The binder covers a surface of sunflower (Helianthus annuus) auxin-responsive protein SAUR50 where helices bearing hydrophobic and acidic side chains meet a strand and nearby loops. It is a 70-residue minibinder that faces this surface with helices 1 and 3. All structures, and all effects of mutations on binding, are computed rather than measured.

Target sequence: MGLIRKSHKQTQALAIKKIIKKCSSFGKNNDDSGLPNDVPKGHFVVYVGERRNRYIVPISCLDHPTFQDLLQRSEEEFGFNHDMGIIIPCQEVDFLSFFSMIA

Starting binder sequence: NNMAKKIRKRFLDALKRLISLAEIKEAGLFTKADQELWDANMKIATRLSKYKEYVGFGYLSMWKAFLKAQ

Co-folded model of the target and the binder:
């Protein structure tokens, strides 16, 4: 079993914070799979709040109950089969607080 | 609709298992038993991903992100 060293954990936490930061306008081009070109492997895009602030998040966030709850709320409010991305119905500050807590 | 909820839950569970297995693989700890679970859950998620109306665009984008990481 491989253990994550403290220096790697600190580096990973910093990288996670950088990855979840809002990625403005540059992510409009999509590849053939429908993912934007600026999205790293193992990540996907969400749009947060009334302003639809764009964030790139790691798929590992699916293991977090808070994110699962946000997805369920998104499905209840916006439906399942639409041409928009994942819209998270919370304020941007609350979304950022979630990711800072898991860092 | 109860059918869609069951399909989405089963799809999400399979995807979560695959994400956990991918982390084990990245750590260099992947066993033969892990490979068998990987194959089974890949089959489940791949099959269920075809029911786009039930799984929904959001979960499918997660599936696409996972596949591109492999």
């Amino acid at each position: 079993m491989g253990l994550i060293r403290k220096s790697h954990k600190q580096t990973q936490a910093l990288a996670i914070k950088k990855i979840i930061k809002k990625c403005s306008s540059f992510g409009k081009n999509n590849d053939d799979s429908g993912l934007p070109n600026d999205v790293p492997k193992g990540h996907f895009v969400v749009y947060v709040g009334e302003r639809r602030n764009r964030y790139i998040v790691p798929i590992s966030c699916l293991d977090h109950p808070t994110f699962q709850d946000l997805l369920q709320r998104s499905e209840e409010e916006f439906g399942f089969n639409h041409d928009m991305g994942i819209i998270i119905p919370c304020q941007e500050v609350d979304f950022l607080s979630f990711f800072s807590m898991i860092a | 609709n109860n059918m869609a909820k069951k399909i989405r839950k089963r799809f999400l569970d399979a995807l979560k298992r695959l994400i956990s297995l991918a982390e084990i693989k990245e750590a260099g700890l992947f066993t033969k038993a892990d490979q068998e679970l990987w194959d089974a859950n890949m089959k489940i998620a791949t099959r269920l991903s075809k029911y786009k109306e039930y799984v929904g665009f959001g979960y499918l984008s997660m599936w696409k992100a996972f596949l591109k990481a492999q």

In the starting model, Leu12, Leu15 and Ile19 of binder helix 1 gather around target Leu62, and Arg8 forms a salt bridge with target Glu75. From helix 3, Met62 rests against target Phe44, Leu62 and Leu71. Residues belong to the binder unless marked as the target's. Each mutant is made from, and compared with, the best design so far, called the parent.

For the mutant combining Ser20 to Arg, Tyr51 to Arg and Ser61 to Ala, predicted affinity holds roughly steady. In helix 1, Arg20 forms a salt bridge with target Asp63, which serine only grazed. Loop position 51 has no stable contact either way, and position 61 in helix 3 stays peripheral. Several hydrophobic contacts with target Ile59 and Leu62 disappear, possibly offsetting the new bridge. The parent is kept.

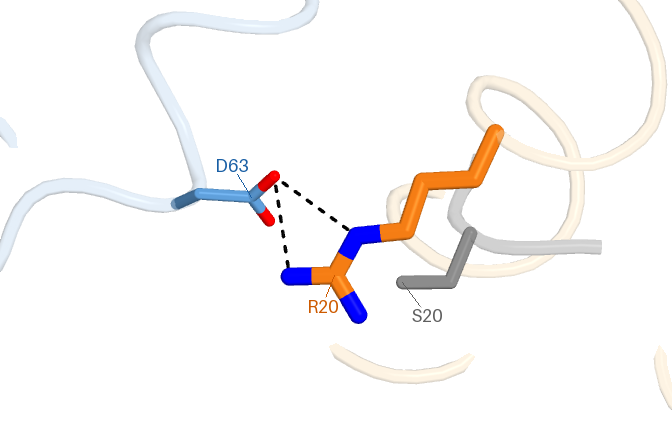
Ser20 to Arg beside target Asp63, with the old side chain gray, the new one orange and target residues blue. The close-ups each come from a single predicted structure, whose polar contacts are dashed; a bond that most other predictions lack is treated as absent in the text.

As a result of Gly56 to Phe and Phe57 to Trp, computed affinity is probably reduced. In the parent, loop residue Gly56 brushes target Phe80, and Phe57 in helix 3 lies against target Gly85. The mutant cannot be placed reliably on the target, so crowding by the larger side chains is only a conjecture. Neither mutation is retained.

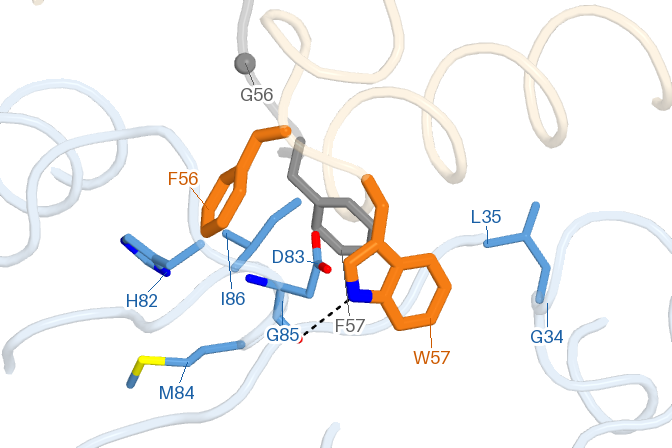
Gly56 to Phe and Phe57 to Trp, with target Gly34, Leu35 and His82 through Ile86.

The Phe57 to Asn mutant is expected to bind the target more tightly than the parent. The ring's contact with target Gly85 gives way to a light touch on target His82, while Ala65 gains packing against target Gly42 and His43. A smaller, polar residue may suit this target loop and let helix 3 settle more favorably. This mutant becomes the parent.

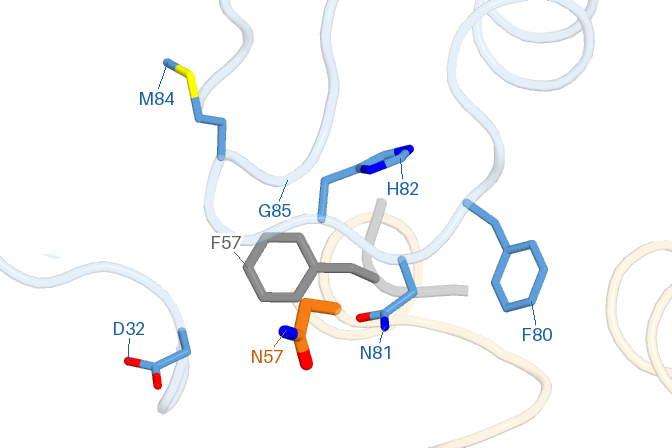
Phe57 to Asn, with target Phe80, Asn81, His82, Met84 and Gly85.

In this binder, Met62 to Leu together with Lys64 to Gln reduces predicted binding. Met62 reaches target Phe44, Ile59, Leu62, Leu71 and Ile86, whereas leucine keeps only target Phe44. Also in helix 3, position 64 loses its faint contact with target Ser33 through Leu35. The shorter, branched leucine plausibly fits the hydrophobic pocket less well than flexible methionine, although the two mutations are not separated. Both are discarded.

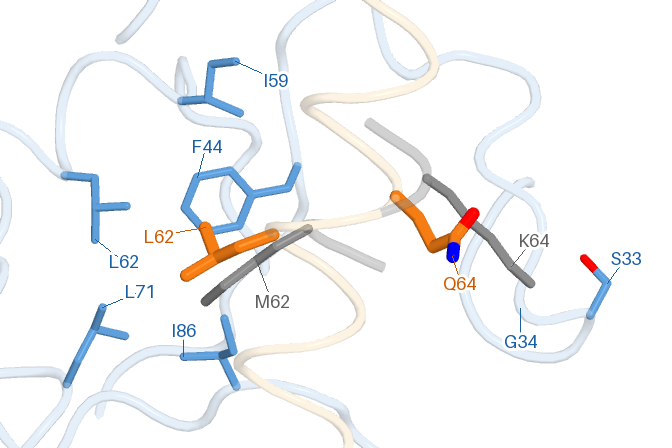
Met62 to Leu and Lys64 to Gln, with target Ser33, Gly34, Phe44, Ile59, Leu62, Leu71 and Ile86.

With Met62 to Ala alone, modelled binding goes down. No dependable bound arrangement emerges, but a methyl group is unlikely to fill the pocket that methionine spans. This single mutation shows that the side chain at position 62 matters to the prediction, and Met62 stays.

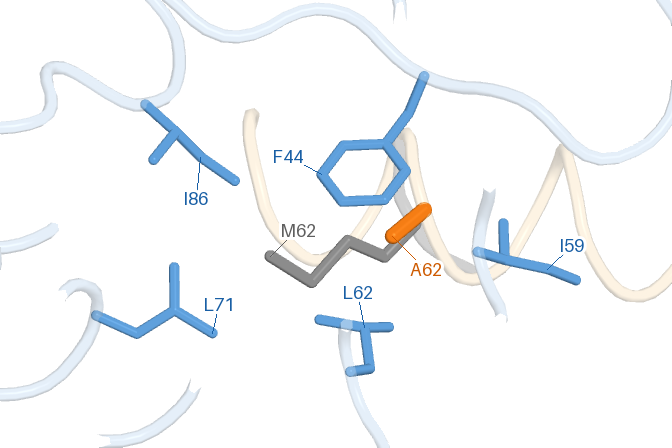
Met62 to Ala among target Phe44, Ile59, Leu62, Leu71 and Ile86.

Introducing Ser61 to Ile leaves predicted affinity about unchanged. Serine skims target Leu35 and Phe44, while the larger isoleucine packs against target Gly85 and Ile86. Losses elsewhere, including the salt bridge from Arg8 to target Glu75, may cancel the added packing. The parent stands.

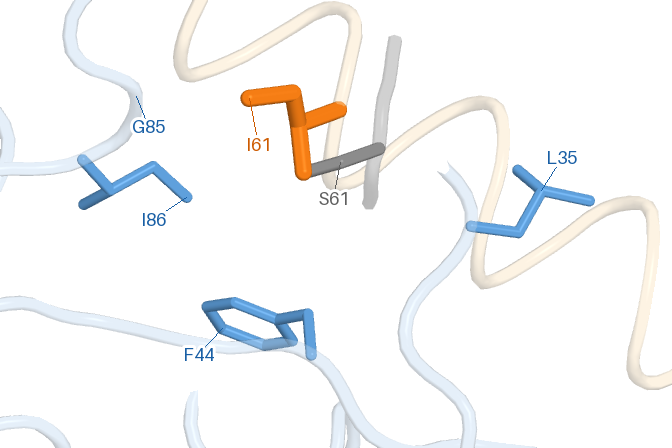
Ser61 to Ile, with target Leu35, Phe44, Gly85 and Ile86.

For the Ser20 to Gly mutant, computed affinity stays about level. Removing the hydroxyl removes the parent's hydrogen bond to target Asp63, which suggests that this bond contributes little or that a new one, between Glu53 and target Asn81, compensates. The mutation is not carried forward.

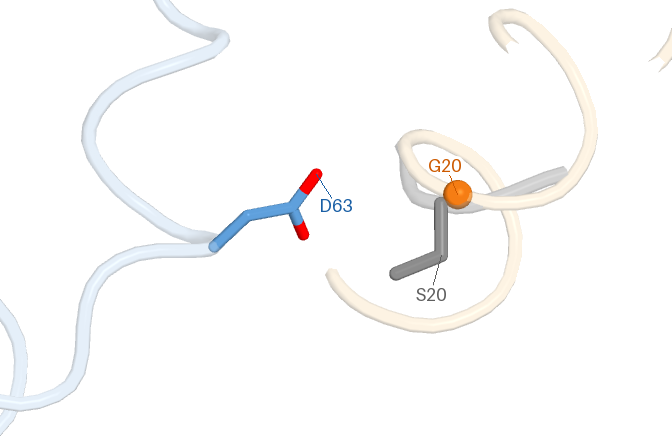
Ser20 to Gly beside target Asp63.

As a result of Glu53 to Lys and Lys68 to Ser, predicted affinity rises greatly. Loop position 53 only grazes target Phe80 with either charge. In helix 3, Lys68 lay against target Leu35, whereas Ser68 meets target Lys41 and hydrogen bonds to the backbone of target Gly42. Packing also spreads, with Ala65 reaching target Phe44 and Leu12 reaching target Leu71. A small, neutral side chain may fit better beside the positively charged target lysine, though a contribution from Lys53 cannot be excluded. Both mutations enter the parent.

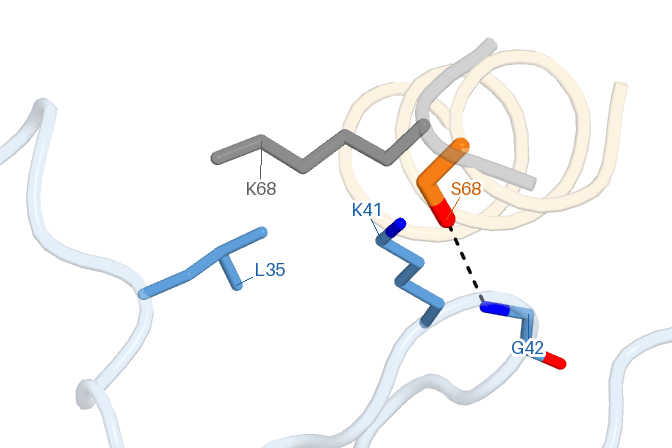
Lys68 to Ser, with target Leu35, Lys41 and Gly42.

The Gly56 to Thr mutant is expected to bind much as the parent does. Threonine rests on target Phe80 and His82, where glycine scarcely reached the histidine. Meanwhile Leu12 loses contact with target Leu62 and Leu71, so packing appears to be traded between regions. Gly56 is retained.

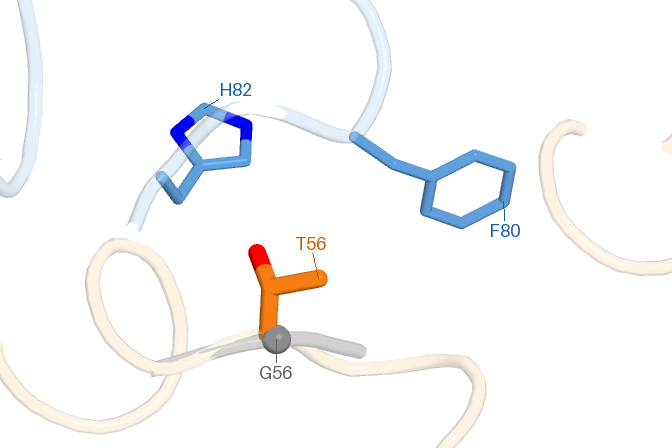
Gly56 to Thr near target Phe80 and His82, with the old binder laid onto the new pose.

In this binder, Thr31 to Ser with Ser68 to Lys sharply reduces predicted binding. Loop position 31 makes no lasting contact before or after. The restored Lys68 gains a salt bridge with target Asp31 but lacks the hydrogen bond to target Gly42. The binder also shifts, and Leu12 and Lys16 lose their packing against target Leu62. Although position 68 never changes alone, the large, opposite effects of installing and removing serine point to its importance. The parent is kept.

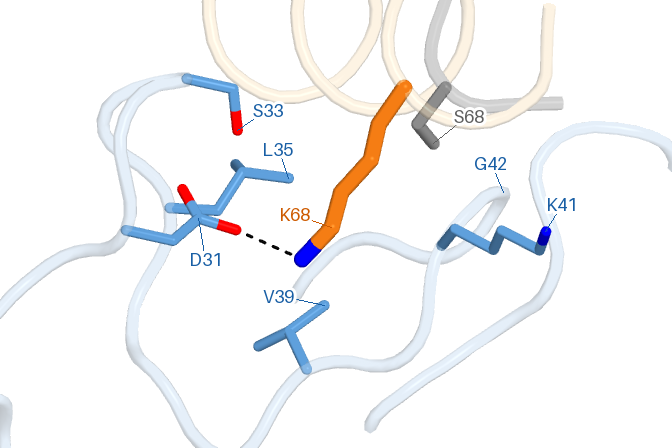
Ser68 to Lys, with target Asp31, Leu35, Lys41 and Gly42.

With Arg8 to Tyr and Ser20 to Phe, both in helix 1, modelled binding goes down. Tyrosine preserves the packing against target Glu75 and Phe80 but cannot form the salt bridge, and Tyr59 loses its hydrogen bond to the same glutamate. Phe20 exchanges the hydrogen bond with target Asp63 for contact with target Met1 and Leu3. Depriving both acidic residues of polar partners may explain the decline, and neither mutation is kept.

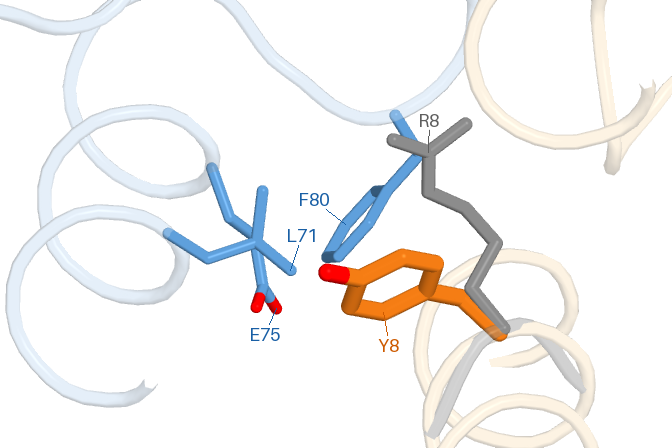
Arg8 to Tyr near target Leu71, Glu75 and Phe80, with the old binder laid onto the new pose.

Introducing Ser61 to Leu leaves computed affinity essentially unchanged. Serine makes glancing contact with target Leu35 and Phe44, and leucine does the same with target Phe44 and Gly85. As with isoleucine, hydrophobic bulk here seems to offer no net benefit, and Ser61 remains.

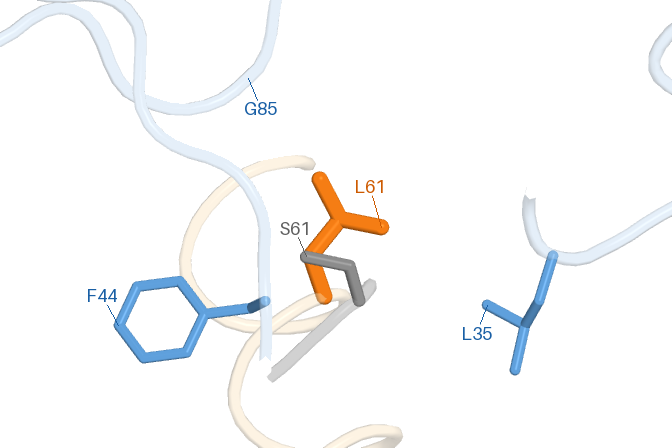
Ser61 to Leu, with target Leu35, Phe44 and Gly85.

For the mutant pairing Ile19 to Val with Lys64 to Glu, predicted affinity improves. Valine maintains contact with target Ile59 and Leu62 and adds target Ser60, perhaps because its smaller size lets helix 1 sit closer. Glu64 gives up the lysine's packing against target Leu35 and finds no stable partner. The contacts do not settle which mutation helps, and both pass into the parent.

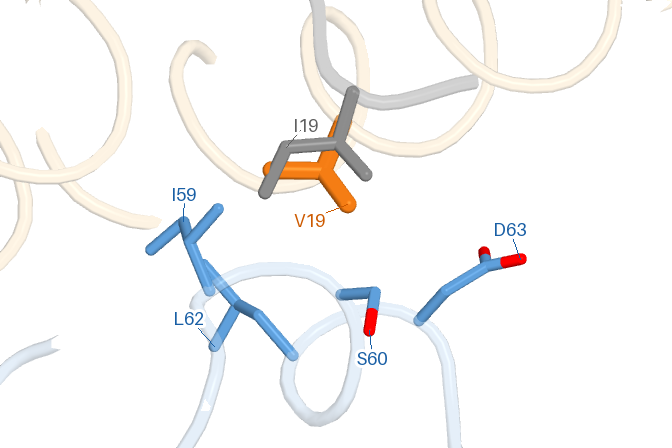
Ile19 to Val, with target Ile59, Ser60, Leu62 and Asp63.

As a result of Lys16 to Ile, Ser20 to Arg and Glu23 to Lys, all in helix 1, the binder gains predicted affinity. Ile16 covers target Leu62 and Gln68 as lysine did, but without a charge. Arg20 replaces serine's hydrogen bond to target Asp63 with a salt bridge. Where Glu23 held a like charge near that aspartate, Lys23 forms another bridge to it and hydrogen bonds to the backbone of target Ser60. Better charge matching is a likely reason, although Arg20 brought no net gain in its earlier combination. All three mutations are kept.

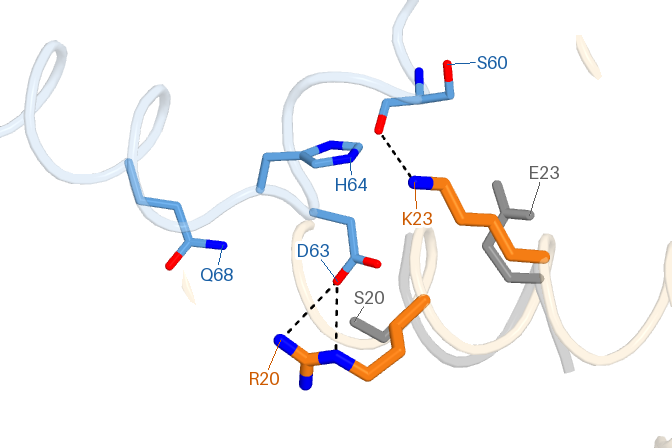
Glu23 to Lys and Ser20 to Arg, with target Ser60, Asp63, His64 and Gln68.

This mutant is the best design overall and is predicted to bind far better than the start. It differs from the start by carrying Ile16, Val19, Arg20, Lys23, Lys53, Asn57, Glu64 and Ser68.

Final binder sequence: NNMAKKIRKRFLDALIRLVRLAKIKEAGLFTKADQELWDANMKIATRLSKYKKYVGNGYLSMWEAFLSAQ

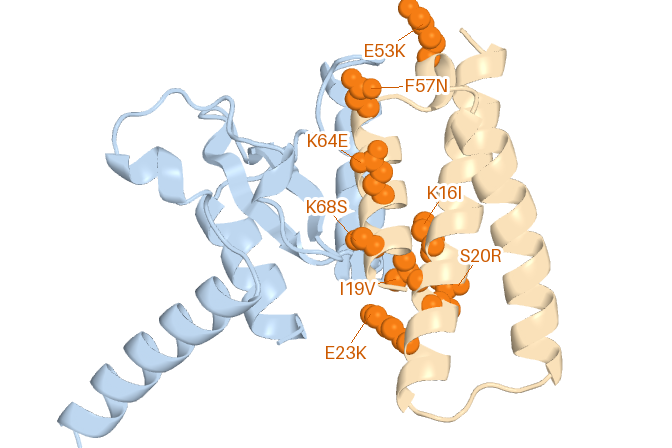
The whole final complex, with the target pale blue, the binder pale orange and side chains that differ from the start as orange spheres.

Against this target, the predictions favor a hydrophobic center bordered by matched charges. Met62 spans the pocket of target Phe44, Ile59, Leu62, Leu71 and Ile86, while aliphatic side chains at binder positions 12, 15, 16 and 19 surround target Leu62. Positive residues meet the acidic border, with Arg8 facing target Glu75, and Arg20 and Lys23 facing target Asp63. Along the target's loops and strand, the favored binder residues are compact: Asn57, Ala65 and a hydrogen-bonding Ser68.

The predictions disfavor shortening Met62, placing phenylalanine at position 57 and, on evidence from combined mutations, using lysine at 68 or aromatic residues at 8 and 20 together. Paired bulky rings at 56 and 57 are probably unfavorable too. Threonine at 56 or a larger hydrophobic residue at 61 brings no predicted gain, which suggests that a new contact should be weighed against those lost elsewhere.